The binder, a nanobody, covers a mostly helical surface of a 5'-deoxynucleotidase from Clostridia, where acidic and basic side chains mingle with a few hydrophobic ones. All structures here are computed, so every effect on binding is a prediction rather than a measurement.

Target sequence: MDYDRVLKIMKVAERLKCNPRHSWTSTGRRESVAEHTYRLCLFAWLVGREFPECDQEKLMKMCLFHDLGEAVTGDIPCFEKKEADRETEKQAIDTLLSELLPWEEEAELRELFVEMEACVTPEARIFHALDKMEAVIQHNEAPIATWIPLEHELQLTYGEKEAGFHPYLRGLRERLKQDSQEKMQKELPEMGKKEQNSERETDR

Starting nanobody: QLQLVESGGGLVQAGGSMRLSCAASGSIINDLMGWHRQAPGKQRELVAAILGGVTYYDDSVKGRFTISRDNTKNTVYLQMNSLKVEDTAVYYCARKRFSSDEGPYWGQGTQVTVSS

Modelled complex:
């Protein structure tokens, strides 16, 4: 791969560091898309030996590339995403892949995106489960005051469908639910006392 | 709400060809469209998928099967060449919206039988 193409791709990927997610670090800072991507890759590497028949390199590539379109669109949570956002995201990915990659790498990544969307291979199903569970882990580590109202409901169930096909993923998702319940029991009473009157002052 | 209607299945001799069609009740231009198959006693498996002109094929059918679509007719095709007895299955059309947790939506299936 020539140097100009490498540096163009690196420049696009730098936007993933700049684009915030609707999630927070334990220190109260908004996480970037890149930080989620890093920890998702680590997560896949840590649990990979529980799936010895899966293509570990493919799973890692899914984790690494899944949010590439967010370099252009920014992060839009799936529960807020509308049809126009999906069209824009699809077009952003198509443009990035066609303009930045050589013929062979473009074809490989396009097939990877189709496989992730189809979500029928073990690798794609594992990827989607880990992606959702990483968000649940991050919310468990963030102060509960950073959660939006919908997240109080979703935290206990998000990713359960995706994790359900494999005993290891099911067990891990259940453990995350228990951790979320303990966090809510400890932190919600204190948040409720501090935040009771702030709901009238949420306009930015 | 979404409806998918498969057609084109039937009996064919090994080495033969067959074309399946799937008519959708609405626009498919932004959707992941796919063909799955289920042989007796086996789990349903993805055979081929198409999104925005980009295709995916299971290794067992690469080079023999071709997925295509006609967005003006909201129809997806599976051209099956060099058919083998192990290709015998019920073939299902599937539709999933891009970047959505909803679906997939399934057709009723069409039987393909390959005789030796």
């Amino acid at each position: 791969m020539d140097y100009d193409r490498v540096l163009k791709i690196m420049k696009v990927a730098e936007r993933l560091k700049c684009n915030p997610r609707h999630s927070w670090t334990s220190t109260g800072r908004r996480e970037s898309v890149a930080e989620h991507t890093y920890r998702l890759c680590l997560f896949a590497w840590l649990v990979g030996r529980e799936f010895p028949e899966c293509d570990q390199e493919k799973l890692m590539k899914m984790c690494l590339f899944h949010d590439l379109g967010e370099a252009v669109t920014g992060d839009i949570p799936c529960f807020e995403k509308k049809e126009a956002d999906r069209e824009t995201e699809k077009q952003a990915i198509d443009t990035l892949l066609s303009e930045l990659l050589p013929w062979e790498e473009e074809a490989e990544l396009r097939e990877l995106f189709v496989e992730m969307e189809a979500c029928v291979t073990p690798e794609a199903r594992i990827f989607h489960a880990l992606d959702k569970m990483e968000a649940v882990i991050q919310h468990n580590e963030a102060p509960i005051a950073t959660w939006i109202p919908l997240e109080h409901e979703l935290q206990l169930t998000y990713g359960e469908k995706e994790a359900g096909f494999h005993p290891y993923l099911r067990g891990l998702r259940e453990r995350l639910k228990q951790d979320s319940q303990e966090k809510m029991q400890k932190e919600l009473p204190e948040m409720g006392k501090k935040e009771q009157n702030s709901e009238r002052e949420t306009d930015r | 709400q979404l409806q998918l209607v498969e057609s084109g299945g039937g009996l064919v001799q090994a080495g033969g060809s067959m074309r399946l069609s799937c008519a959708a009740s609405g626009s498919i231009i932004n959707d992941l469209m796919g063909w799955h198959r289920q042989a007796p006693g086996k789990q349903r498996e993805l055979v081929a998928a198409i999104l925005g002109g980009v295709t995916y094929y299971d290794d067992s059918v690469k080079g023999r099967f071709t997925i295509s679509r006609d967005n003006t007719k909201n129809t997806v095709y599976l051209q099956m060449n060099s058919l083998k007895v192990e290709d015998t299955a019920v073939y299902y059309c599937a539709r999933k919206r891009f970047s959505s947790d909803e679906g997939p939506y399934w057709g009723q299936g069409t039987q393909v039988t390959v005789s030796s």

Numbering is sequential along each chain and follows no antibody scheme. Each step mutates the parent sequence, meaning the best nanobody so far.

## Step 1

Problem: The binder's Asn30, in the CDR1 loop, rests against target Glu87. Is Asn30→Arg predicted to be harmful or helpful?

Solution: Harmful, apparently. The variant has no reliable modeled pose, so contacts cannot explain the loss. Arginine might seem to suit a nearby glutamate, but target Lys90 could repel it.

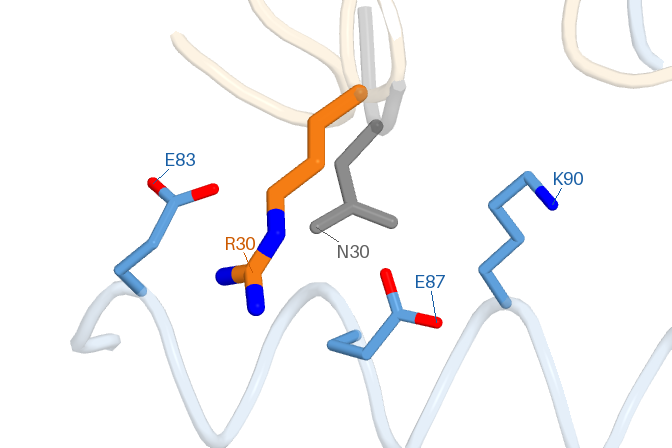
Asn30→Arg, with the old side chain gray, the new one orange, and target Glu83, Glu87 and Lys90 blue. Here and below, any dashes link polar atoms that lie close in one sampled model; the text counts only contacts that most of the models share.

## Step 2

Problem: In CDR3, Lys96 forms a salt bridge with target Glu117. Ser99 hydrogen-bonds to target Lys81 and Glu89, and through its backbone to Arg86 and Glu117. What happens to predicted binding with Lys96→Ser and Ser99→Glu?

Solution: It likely goes down, and the binder's placement becomes uncertain. Losing the salt bridge or bringing an acid near target Glu89 could each be responsible.

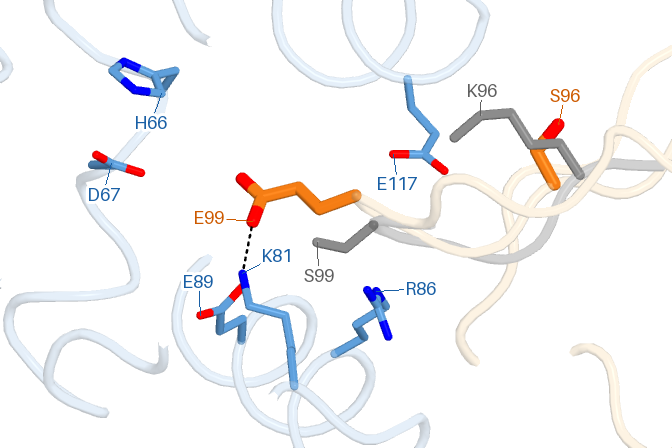
Lys96→Ser and Ser99→Glu, with target residues including Lys81, Arg86, Glu89 and Glu117.

## Step 3

Problem: Thr55 in CDR2 makes no lasting target contact, while Ser100 in CDR3 lies against target Arg86. Are Thr55→His and Ser100→Glu together predicted to improve on the parent sequence?

Solution: No, they are a setback. Glutamate could in principle pair with target Arg86, but no dependable pose emerges, and neither mutation can be blamed alone.

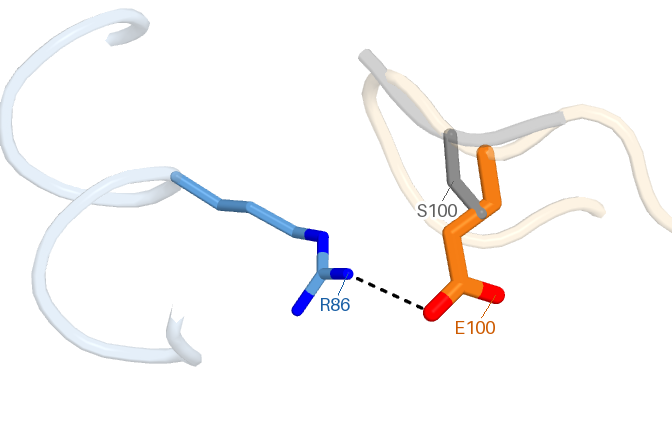
Ser100→Glu beside target Arg86.

## Step 4

Problem: Tyr56 in CDR2 grazes target Val114 and Thr121, and Ser100 meets target Arg86. Do Tyr56→Lys and Ser100→Phe weaken predicted binding?

Solution: Yes, they do. The new contacts are unclear, though phenylalanine may crowd target Arg86, or lysine may be a poor neighbor for target Val114.

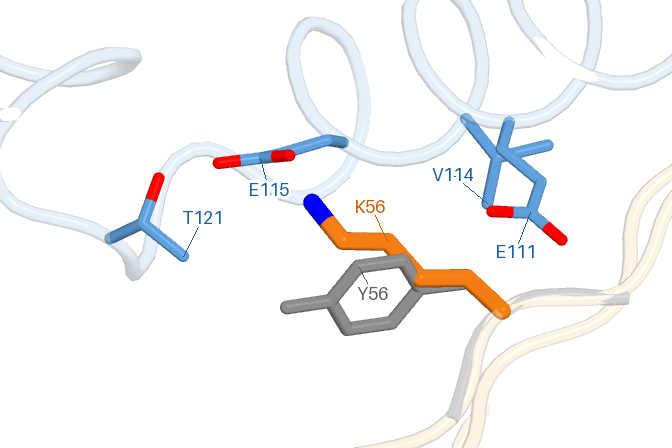
Tyr56→Lys overlaid on the parent's pose, with target Glu111, Val114, Glu115 and Thr121.

## Step 5

Problem: The binder's Thr55 has no consistent partner on the target. Is Thr55→Arg expected to be harmful or helpful?

Solution: Neither, apparently, and the parent sequence stays. Arginine finds no partner either, which suggests that this position contributes little to the interface.

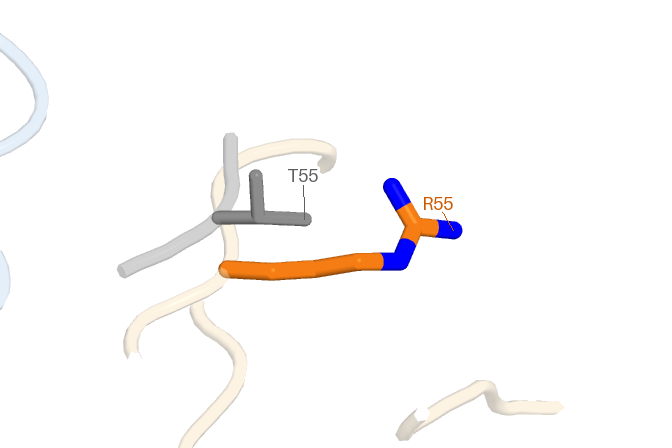
Thr55→Arg, with no target residue close enough to draw.

## Step 6

Problem: Leu51 in CDR2 nestles against target Lys90 and Val114, and Ser100 against target Arg86. What happens to modeled binding with Leu51→Arg and Ser100→Thr?

Solution: It likely drops, with no convincing pose. Arginine may trade a hydrophobic contact for repulsion from target Lys90, although threonine's added branch could also matter.

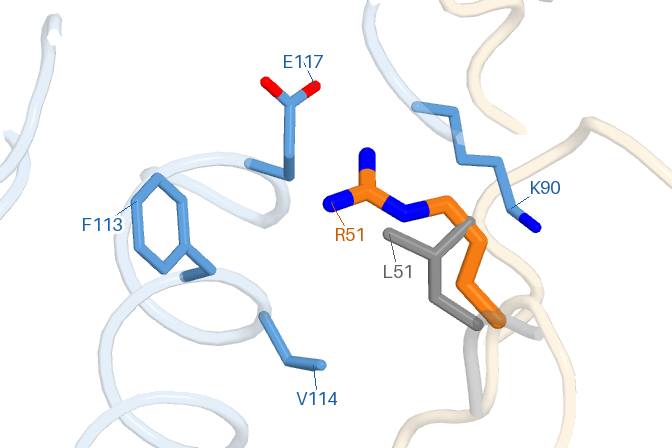
Leu51→Arg overlaid on the parent's pose, with target Lys90, Phe113, Val114 and Glu117.

## Step 7

Problem: Ile29 in CDR1 has no stable target contact. Asp101 in CDR3 forms a salt bridge with target Lys132, close to the like-charged Glu162. Is the variant with Ile29→Ser and Asp101→Arg a predicted improvement?

Solution: No, it loses ground and cannot be placed reliably. Reversing the charge might suit target Glu162, but would sacrifice the bridge to Lys132. The serine's share is unknown.

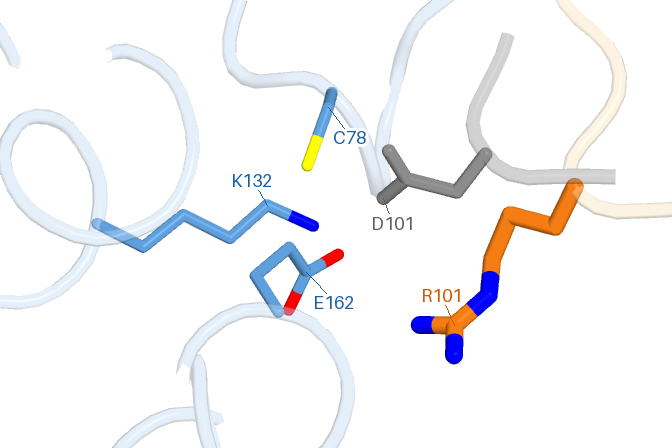
Asp101→Arg overlaid on the parent's pose, with target Cys78, Lys132 and Glu162.

## Step 8

Problem: Leu32 in CDR1 sits against target Glu117 and Ala118. Does Leu32→His weaken computed binding?

Solution: Yes, it does, and the pose is left in doubt. A polar ring probably fits less well than leucine against alanine and the carbon stem of glutamate.

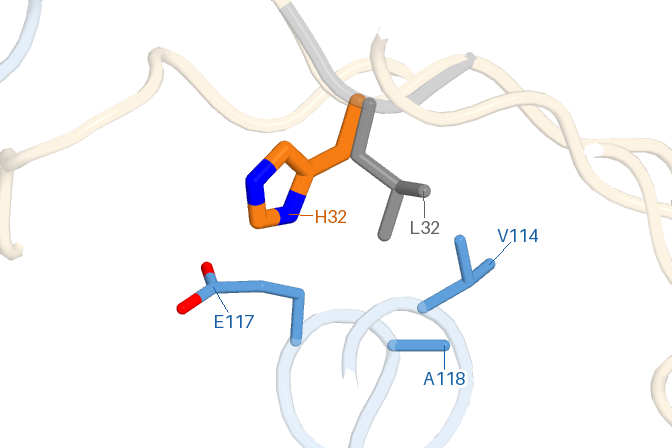
Leu32→His overlaid on the parent's pose, with target Val114, Glu117 and Ala118.

## Step 9

Problem: In CDR2, Gly53 lacks a regular partner and Tyr56 brushes target Val114 and Thr121. Are Gly53→Arg and Tyr56→Phe predicted to harm or help?

Solution: Neither, apparently, so they are not kept. Arg53 stays unengaged, while Phe56 settles against target Val114 and Glu115. The tyrosine hydroxyl seems dispensable.

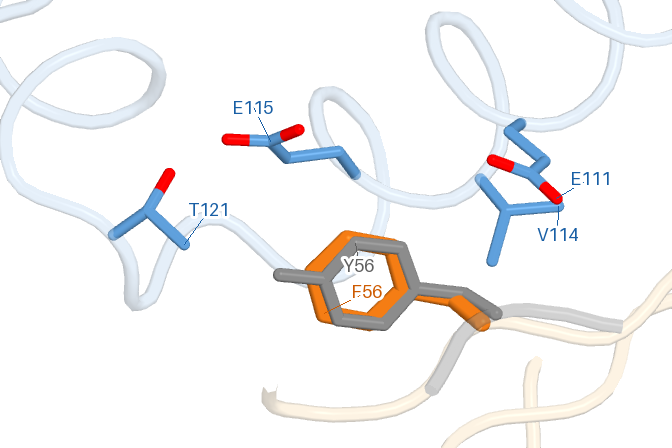
Tyr56→Phe with target Glu111, Val114, Glu115 and Thr121.

## Step 10

Problem: The binder's Leu32 contacts target Glu117 and Ala118. What happens to predicted binding in the Leu32→Asn variant?

Solution: It likely falls, again without a trustworthy pose. Asparagine is close to leucine in size, so this result and the histidine result together suggest a preference for a nonpolar side chain.

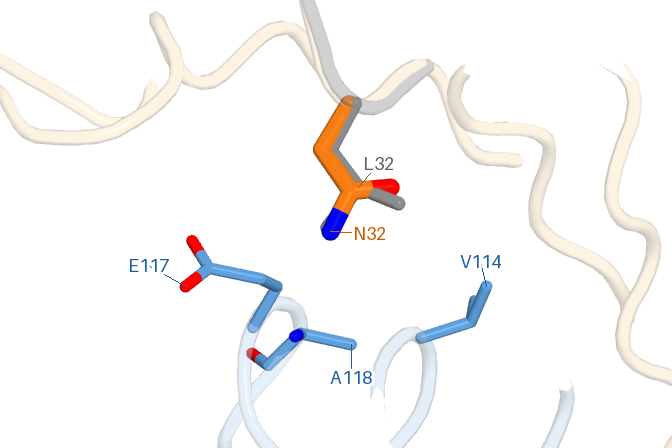
Leu32→Asn overlaid on the parent's pose, with target Val114, Glu117 and Ala118.

## Step 11

Problem: Arg97 in CDR3 forms a salt bridge with target Glu83. Is Arg97→Asn predicted to improve on the parent sequence?

Solution: No, it does worse. Its contacts are uncertain, but a short, neutral asparagine cannot supply the salt bridge, which probably accounts for the loss.

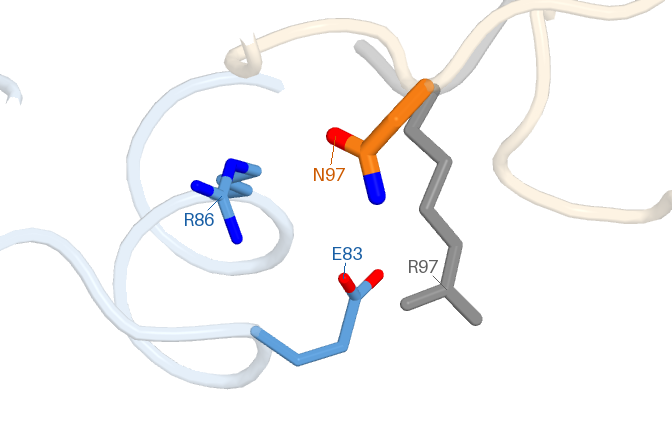
Arg97→Asn overlaid on the parent's pose, with target Glu83 and Arg86.

## Step 12

Problem: Phe98 in CDR3 lies against target Glu89, Lys90, Ile93 and Glu117, and its backbone hydrogen-bonds to Arg86. The binder's Tyr56 skims target Val114 and Thr121. Do Tyr56→Gly and Phe98→Lys weaken modeled binding?

Solution: Yes, they do, leaving no clear pose. Lysine may fit poorly beside target Ile93 and Lys90, but two aromatic rings vanish at once and their effects cannot be separated.

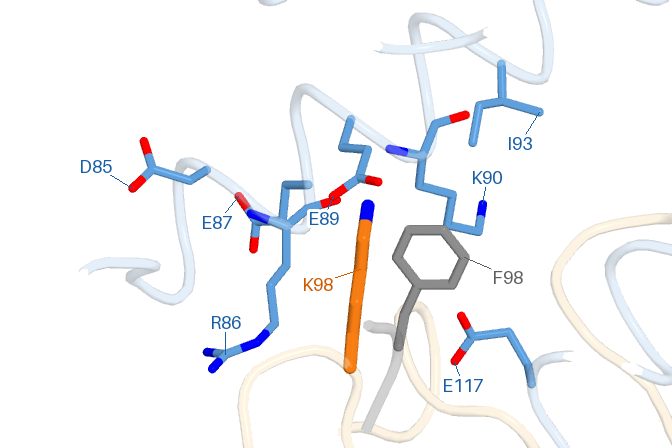
Phe98→Lys overlaid on the parent's pose, with target residues including Glu89, Lys90, Ile93 and Glu117.

## Step 13

Problem: Val54 in CDR2 presses against target Arg110 and Val114. Is Val54→Ser predicted to be harmful or helpful?

Solution: Helpful, apparently, and by a large margin, so this variant becomes the parent sequence. Ser54 still touches target Arg110 and now hydrogen-bonds to it. Elsewhere, the binder's Asn30 and the backbone of Ile29 gain hydrogen bonds to target Lys90, and Tyr56 meets target Glu111. A smaller, less hydrophobic residue may let both loops seat better.

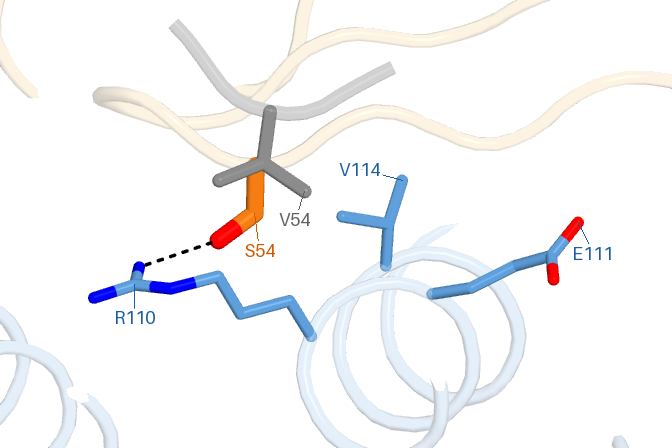
Val54→Ser with target Arg110, Glu111 and Val114.

## Step 14

Problem: The binder's Ser99 hydrogen-bonds to target Lys81 and Glu89 through its side chain, and to Arg86 and Glu117 through its backbone. What happens to computed binding with Ser99→Gly?

Solution: It likely stays put, and the parent sequence keeps serine. Gly99 retains the backbone bonds, while the side-chain bonds disappear, as does the backbone bond from Phe98 to target Arg86. The main chain at position 99 seems to matter more than the hydroxyl.

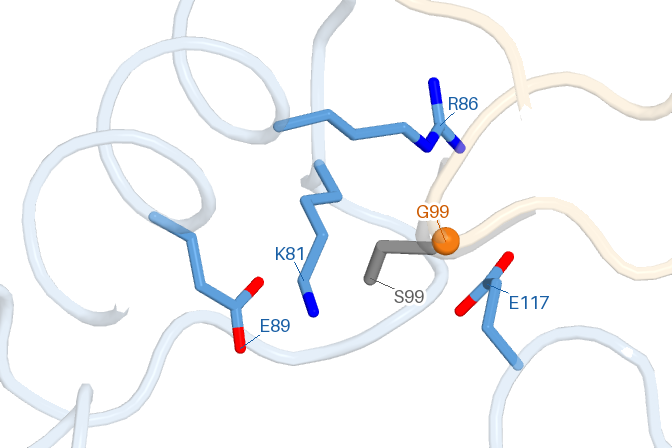
Ser99→Gly with target Lys81, Arg86, Glu89 and Glu117.

## Step 15

Problem: The binder's Ile29 now makes a backbone hydrogen bond to target Lys90, and Ser54 touches and hydrogen-bonds to target Arg110. Are Ile29→Val and Ser54→Gly together a predicted improvement?

Solution: Yes, and both enter the parent sequence. Val29 only grazes target Lys90, and Gly54 only brushes target Arg110 and Val114. Asn30 trades its hydrogen bond to target Lys90 for packing, and Ser100 gains contact with target Arg86. Tyr56 leaves target Glu111, and Phe98 loses its backbone bond to target Arg86.

These contacts do not explain the gain, and neither mutation is isolated. Still, the serine's hydrogen bond appears dispensable, so small size may be what counts at position 54.

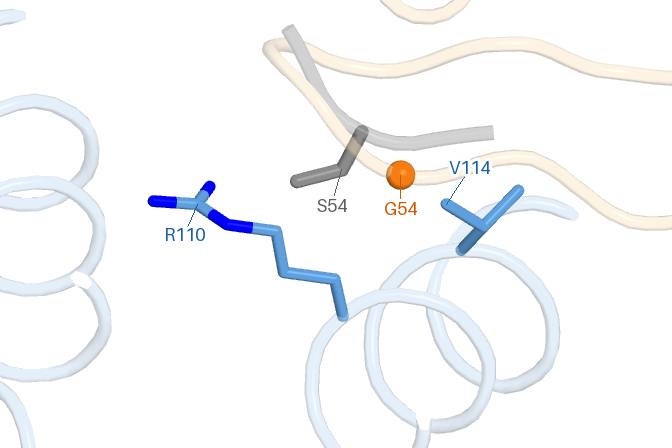
Ser54→Gly with target Arg110 and Val114.

## Step 16

Problem: The binder's Phe98 lies among target Glu89, Lys90, Ile93 and Glu117. Does Phe98→Leu weaken predicted binding?

Solution: Yes, greatly, so phenylalanine stays. Leu98 makes only glancing contact with target Arg86, Glu87, Lys90 and Glu117. Neighboring Ser99 loses its hydrogen bond to target Lys81 and its backbone bond and packing with Arg86, although the binder's Lys96 gains a hydrogen bond to the backbone of target Glu117. The ring probably fills this site and braces CDR3 in a way leucine cannot.

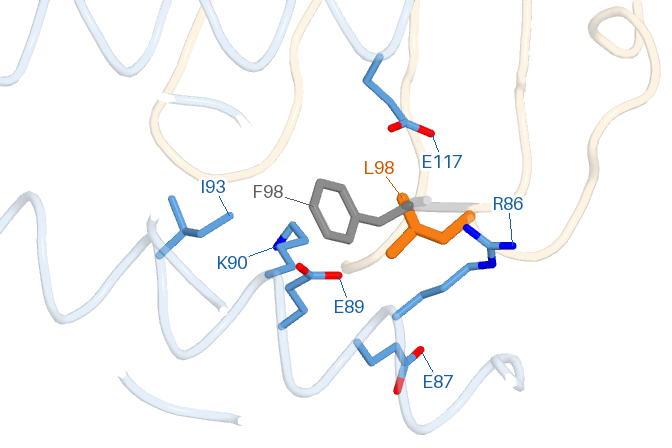
Phe98→Leu with target residues including Arg86, Glu89, Lys90, Ile93 and Glu117.

## What the predictions favor

The best design carries Ile29→Val and Val54→Gly relative to the start, and is predicted to bind far better.

Final sequence: QLQLVESGGGLVQAGGSMRLSCAASGSIVNDLMGWHRQAPGKQRELVAAILGGGTYYDDSVKGRFTISRDNTKNTVYLQMNSLKVEDTAVYYCARKRFSSDEGPYWGQGTQVTVSS

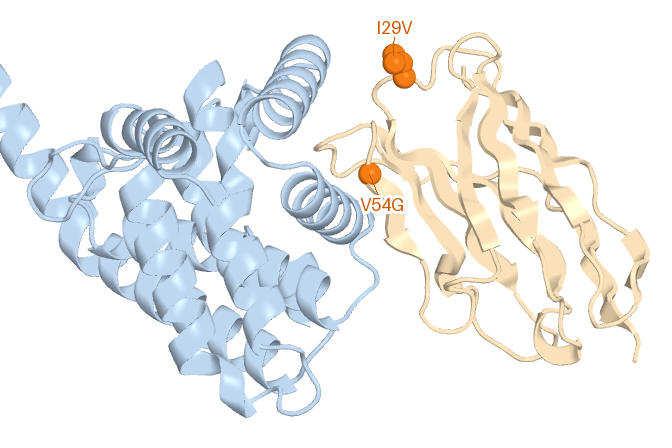
The final complex, with the target pale blue, the binder pale orange, and side chains that differ from the start as orange spheres.

The predictions favor a CDR3 built around an aromatic Phe98 and the backbone hydrogen bonds of a small residue at 99. Around them, the binder's Lys96, Arg97 and Asp101 pair with target Glu117, Glu83 and Lys132, respectively, though only Arg97 is tested alone. Nonpolar Leu32, and perhaps Leu51, support this core. Position 54 does best with serine or glycine, and 56 accepts tyrosine or phenylalanine. In the final model, the framework adds untested contacts: Leu46 against target Val120, and a salt bridge from Lys62 to target Glu111.

The predictions disfavor removing the ring at binder position 98, polar residues at 32, arginine at 30, and loss of the CDR3 charge pairs. Larger residues at 100 are also suspect, though each is tried only alongside another mutation.